The target is a nuclear transport factor 2 family protein from a Thermoplasmatota archaeon, possibly just one domain of it.

Target sequence: MQHTTKSETVLMAFERYIDAFNNCDLEEIKRQLNVDVEIQFNGAIASQGRDTIIPDYDSDFKIGKQVEVTRGPVIQDNGETVDVDVTLVATTPGIEVVQLDVVYKYDVSSMTQVRHIIDNVKKLSS

The site is built largely from strands, which supply Phe41, Ala44 through Gln48, Glu96, Val98, Lys122 and Lys123. Loops add Asn42, Gly43, Asn120 and Val121, and Thr52 and Asp56 are helical.

The starting design is a helical minibinder of 64 residues: MTDEEKLLEFFEEQTKDLNDFLKRIAYRIFVRMSKRGLGKGESVEKIKKEIKILAEGFQKLQKQ

Co-folded model of the target and the binder:
Amino acid sequence: MQHTTKSETVLMAFERYIDAFNNCDLEEIKRQLNVDVEIQFNGAIASQGRDTIIPDYDSDFKIGKQVEVTRGPVIQDNGETVDVDVTLVATTPGIEVVQLDVVYKYDVSSMTQVRHIIDNVKKLSS
Amino acid sequence: MTDEEKLLEFFEEQTKDLNDFLKRIAYRIFVRMSKRGLGKGESVEKIKKEIKILAEGFQKLQKQ
């Protein structure tokens, strides 16, 4: 029987997170988010707390936003955390296409995302 | 001026050169920063430092 590594476990969780987003599965999103999750945007703290950001997911679901990983995921094992480094293309039908770089930091003991580090946001089309 | 009005004025000054796409994103973050900071009883000056970091990050992004 083959044991799954820490990095493989986080990668599988991240793939579930992306699938949950694209299927509007808010309950899986809640399970993936640490209660104290922090969202950073261009070096600034944009949001703190799972309860603060859940409405953003609801809003994204309502407008039909979909995401695709176009770079990575690149996995970095830092011991107690594992980082998932991606470029996402977020498509909102009839409105815009946006590209962004995100690092998702997973706390391995809880298997929840403790930080999203968002950079390099770019409009690809509107 | 209220604290909210002081913060908005500062945000507008710091972001006046951003294009509409970037300013829209920055504005949404600014609103959350302001509500969070004021709700915690943080000073206007402390919150302005966070707004400046936000604005500088978006200005750097626009130059790329």
């Amino acid at each position: 029987m083959q044991h799954t590594t820490k990095s493989e476990t986080v990668l599988m969780a991240f793939e579930r997170y992306i699938d949950a987003f694209n299927n509007c599965d808010l309950e899986e999103i809640k399970r993936q988010l640490n209660v104290d999750v922090e969202i950073q945007f261009n070096g600034a703290i944009a949001s703190q707390g799972r309860d603060t950001i859940i409405p953003d997911y609801d809003s994204d679901f309502k407008i039909g936003k979909q995401v695709e990983v176009t770079r990575g995921p690149v996995i970095q094992d830092n011991g107690e955390t594992v980082d998932v480094d991606v470029t996402l293309v977020a498509t909102t039908p009839g409105i815009e296409v946006v590209q962004l770089d995100v690092v998702y930091k997973y706390d391995v003991s809880s298997m929840t995302q403790v930080r999203h580090i968002i950079d390099n946001v770019k409009k690809l089309s509107s | 001026m209220t604290d909210e009005e002081k913060l908005l004025e500062f945000f507008e000054e710091q972001t006046k050169d951003l294009n509409d796409f970037l300013k829209r994103i920055a504005y949404r973050i600014f609103v959350r920063m302001s509500k969070r900071g004021l709700g915690k009883g943080e000073s206007v000056e402390k919150i302005k430092k966070e707004i400046k970091i936000l604005a500088e990050g978006f200005q750097k992004l626009q130059k790329q």

Every structure and binding effect here is a computational prediction, with no experimental measurement behind it. Each candidate is made from the best design so far, the template, and compared with it. The first template has no reliably placed position on the target, so its residues have no known contacts.

What does I25Y, in the binder's second helix, do? Predicted binding is essentially unchanged. Even with the larger aromatic side chain, the binder's placement remains uncertain, and the template stays.

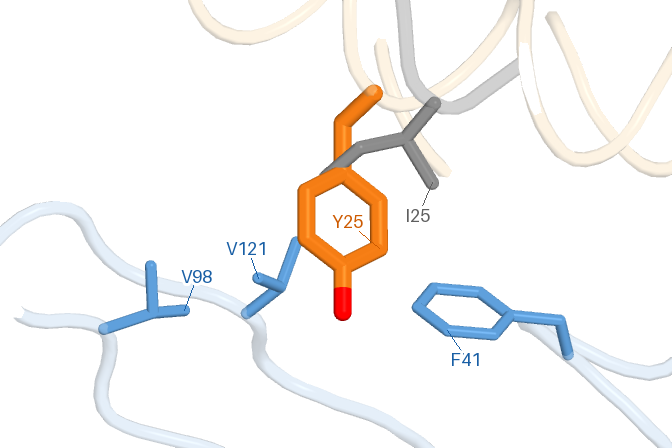
I25Y near the target's Phe41, Val98 and Val121, with the old side chain gray, the new one orange and target residues blue. Each close-up shows one of several predicted models, with close polar atoms joined by dashes; the discussion ignores those that don't recur across predictions.

How about I53V, which trims a carbon from a side chain in the third helix? The candidate is about level with the template by the score. The valine makes no consistent contact with the target and is not kept.

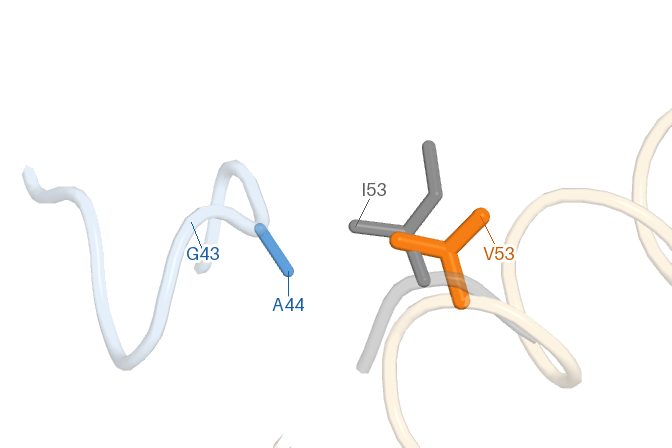
I53V beside the target's Gly43 and Ala44.

What if F21Q and L61S make two hydrophobic residues polar, one in each of those helices? The pair is expected to hurt. The binder still cannot be placed, so contacts offer no explanation, and neither change can be blamed individually.

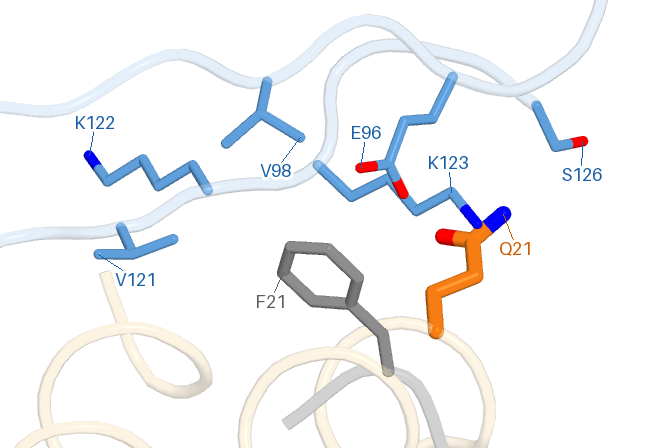
F21Q with target residues including Val98, Val121 and Lys123.

And F21E alone, putting an acid where the binder has an aromatic ring? Predicted binding is reduced. There is again no dependable model of the complex, though the result suggests that this position prefers a hydrophobic side chain.

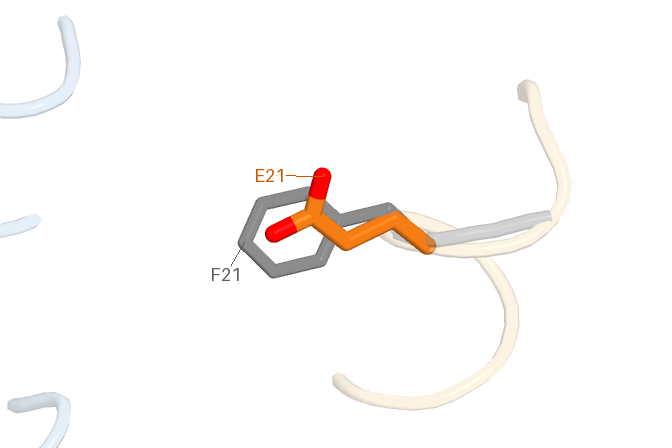
F21E with the old binder laid onto the new pose and no target residue close enough to draw.

What comes of R32K, an exchange of one positive residue for another in the second helix? This candidate is superior by the score and becomes the template. The binder now has a defined position, with its Lys32 forming a salt bridge to the target's Asp56 and a hydrogen bond to the backbone of Thr52. Arginine is positive too, so the gain probably depends on how lysine's compact amino group fits this spot.

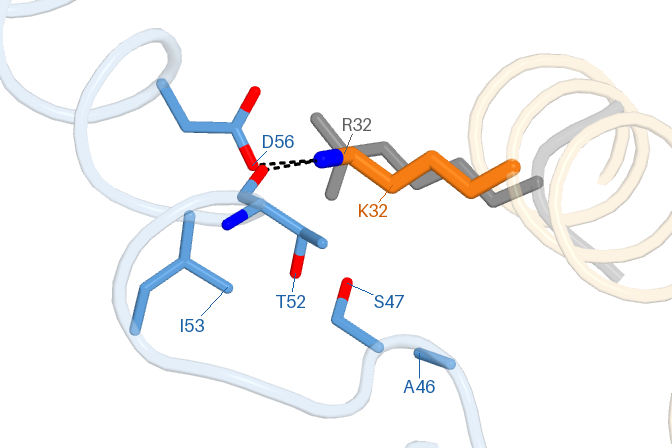
R32K with the target's Thr52, Asp56 and nearby residues.

What does the same exchange do as R24K? In the template, the binder's Arg24 forms a salt bridge with the target's Glu96. The change is expected to hurt a great deal, and the binder loses its defined position. Arginine's longer reach may matter in this template, although one salt bridge is a thin explanation for so large a drop.

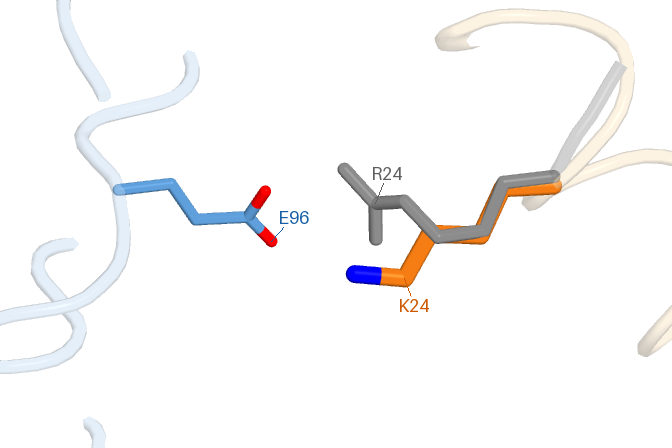
R24K and the target's Glu96.

How does K32T fare, replacing the binder lysine that touches the target's Thr52 and Asp56? Predicted binding is sharply reduced, and the complex can no longer be modelled with confidence. Threonine is short and neutral, so it presumably cannot maintain either interaction.

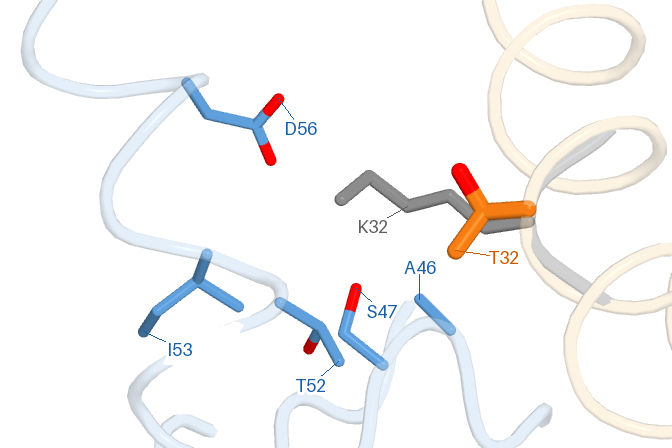
K32T laid onto the earlier design's pose, near the target's Thr52 and Asp56.

What happens with L61D, where the third helix rests a leucine against the target's Asn120 and Val121? Predicted binding is greatly improved, and this is the new template. The binder's Asp61 still lies against the target's Asn120, while hydrogen bonding to Asn42 and to the backbone of Asn120 and Val121. These loops offer polar groups that leucine cannot satisfy, which likely explains the gain. The earlier serine here came with F21Q, so it says little.

Other contacts shift too. The binder's Phe58 moves from the target's Asn42 to Val121, its Ile53 meets Gly43, and its Ile25 draws away from Phe41 and Val121.

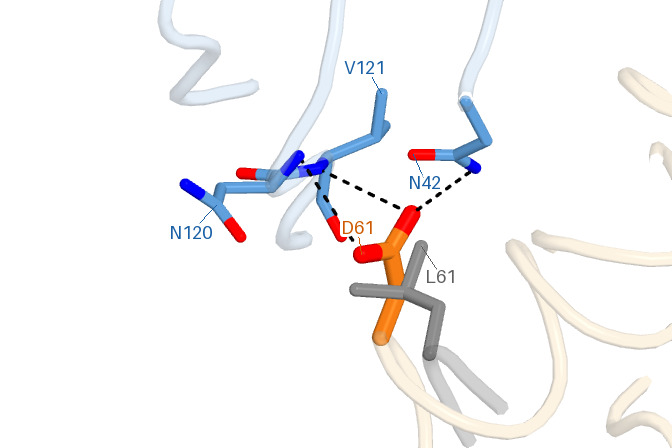
L61D among the target's Asn42, Asn120 and Val121.

What of K32Q, which puts a long, neutral side chain in place of the lysine paired with the target's Asp56? It is inferior by the score. The glutamine only grazes the target's Ala46, Ser47 and Thr52, and new packing between the binder's Leu54 and the target's Phe41 does not compensate. The lost salt bridge is the likely cost.

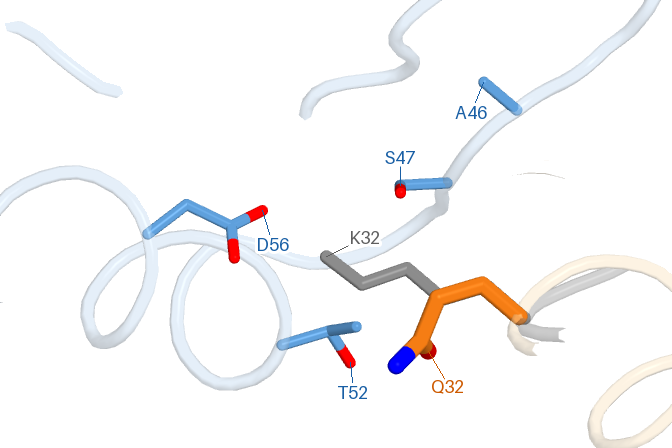
K32Q with the target's Ala46, Ser47, Thr52 and Asp56.

Where does M33D lead, given that the binder's Met33 only brushes the target's Ala44, Ile45 and Ala46? Predicted binding falls steeply, and the binder's placement becomes uncertain. A charge may be costly beside this nonpolar stretch, and aspartate also tends to weaken helices.

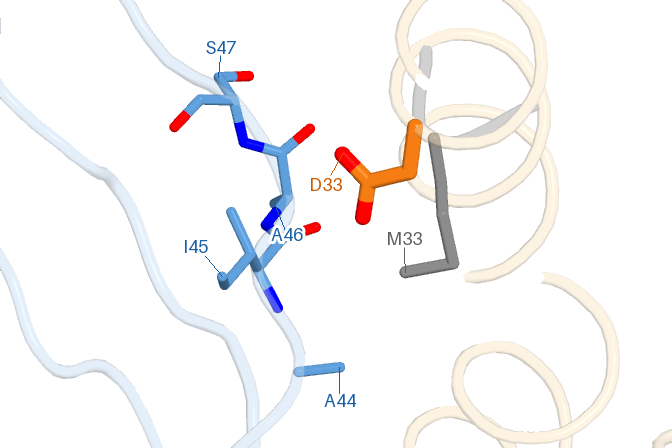
M33D laid onto the earlier design's pose, beside the target's Ala44 through Ser47.

What is the effect of L54V, shortening a third-helix leucine that sits against the target's Ala44? It is expected to hurt. The valine gives up that packing and makes a backbone hydrogen bond to the target's Asn42. The binder's Arg28 gains a salt bridge to the target's Asp56, but its Arg36 and Lys40 both lose hold of Gln48. The smaller side chain seems to let the binder settle into a less favorable position.

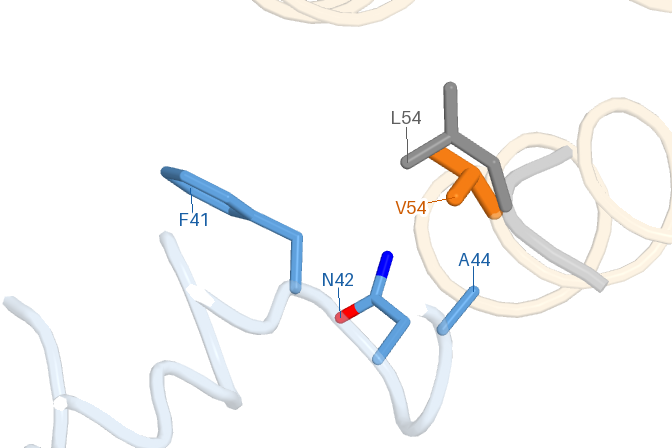
L54V near the target's Phe41, Asn42 and Ala44.

What about R36N together with F58V? The binder's Arg36 hydrogen bonds to the backbone of the target's Ile45 and Ala46 and lies against Ile45 and Gln48, while its Phe58 covers Phe41 and Val121. The candidate is far inferior by the score, with no reliable placement. Both replacements may be too short to reach their partners, but their effects cannot be separated.

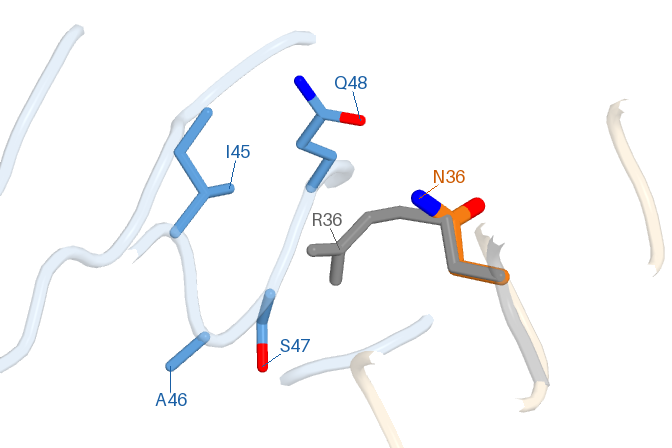
R36N laid onto the earlier design's pose, beside the target's Ile45 through Gln48.

How do F21A and K32Q behave in combination? The binder's Phe21 nestles against the target's Val98, Val121, Lys122 and Lys123, and its Lys32 pairs with Asp56. Predicted binding is reduced. Ala21 touches only the target's Glu96 and Lys123, and Gln32 rests on Thr52. A new salt bridge from the binder's Asp20 to the target's Lys123 does not rescue the candidate. Since K32Q is already unfavorable alone, the cost of removing the ring is unclear.

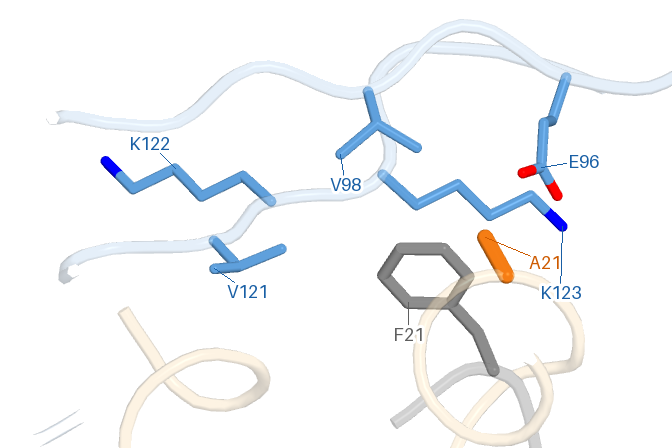
F21A with the target's Glu96, Val98 and Val121 through Lys123.

What follows from L22Y with I25L? Both second-helix residues make only glancing contact, Leu22 with the target's Val121, and Ile25 with Phe41 and Val121. The pair is expected to help, and both changes enter the template. Tyr22 packs against the target's Val121 and hydrogen bonds to its backbone, while Leu25 stays peripheral. Tyrosine's ring and hydroxyl plausibly suit that mixed surface, though neither change is tested alone.

The gain comes despite a few lost contacts, including the salt bridge from the binder's Arg24 to the target's Glu96, so that bridge appears dispensable here.

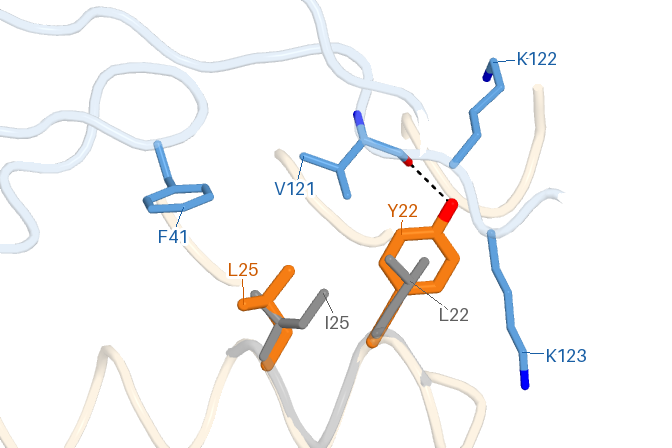
L22Y and I25L with the target's Phe41 and Val121 through Lys123.

What does M33W do, placing a large ring system where methionine skims the target's Ala44 through Ala46? Predicted binding is much reduced. The tryptophan does pack against all three residues and hydrogen bonds to the backbone of Ile45. However, the binder's Arg36 loses its contacts with the target's Ile45, and its Lys32 loses the hydrogen bond to Thr52. The extra bulk probably displaces useful neighbors.

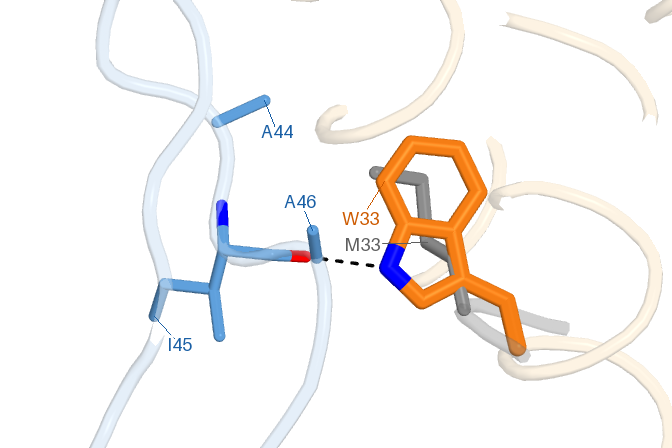
M33W against the target's Ala44, Ile45 and Ala46.

What results from R36E with I53V? The binder's Arg36 touches the target's Ile45, Ala46 and Gln48, and its Ile53 lies on Gly43 and Ala44. Predicted binding is about the same, so the template stays. Glu36 hydrogen bonds to the target's Ser47 and the backbone of Gln48, and Val53 keeps the isoleucine's partners. The binder's Leu25 and Leu54 gain contacts, while its Asp61 loses the bond to the target's Asn42. These gains and losses may roughly cancel.

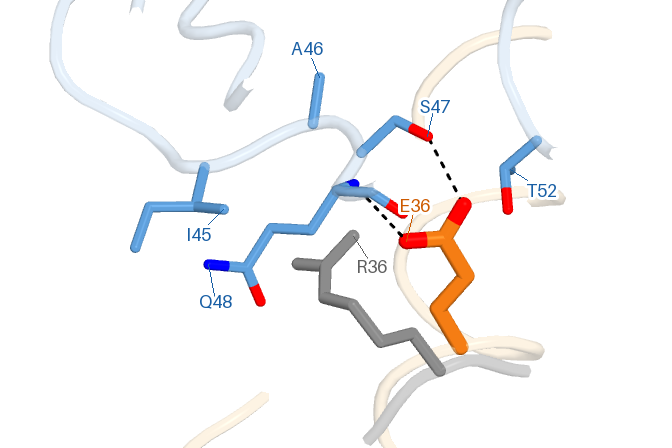
R36E with the target's Ile45 through Gln48 and Thr52.

The best design overall carries R32K, L61D, L22Y and I25L. It is far superior to the start by the score, and its interface is predicted with confidence.

Final sequence: MTDEEKLLEFFEEQTKDLNDFYKRLAYRIFVKMSKRGLGKGESVEKIKKEIKILAEGFQKDQKQ

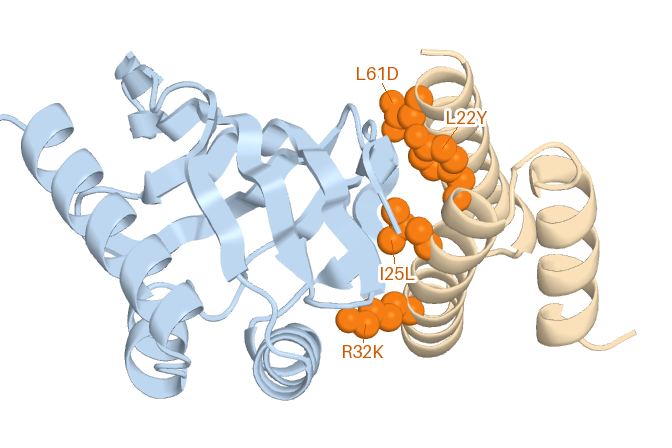
The final complex, with the target pale blue, the binder pale orange and the side chains that differ from the start as orange spheres.

For this target, the predictions favor two helices that combine hydrophobic packing with well-placed polar groups. The clearest preferences are lysine at binder position 32, facing the target's Thr52 and Asp56, and aspartate at 61, facing Asn42, Asn120 and Val121. The binder's aromatic Phe21, Tyr22 and Phe58 gather around the target's Val121, while its Ile29, Ile53 and Leu54 cover Phe41, Gly43, Ala44 and Ala46.

Along the target's Ile45 to Gln48 stretch, the modelled hydrogen bonds come from the binder's Arg36, Lys40 and Glu50. Position 36 seems to need length and hydrogen bonding more than a particular charge.

The predictions argue against neutral residues or arginine at binder position 32, aspartate or tryptophan in place of Met33, an acid at 21, lysine at 24, valine at 54, and shortening 36 and 58 together. Extra contacts at one position are worth little when they cost the neighboring residues theirs.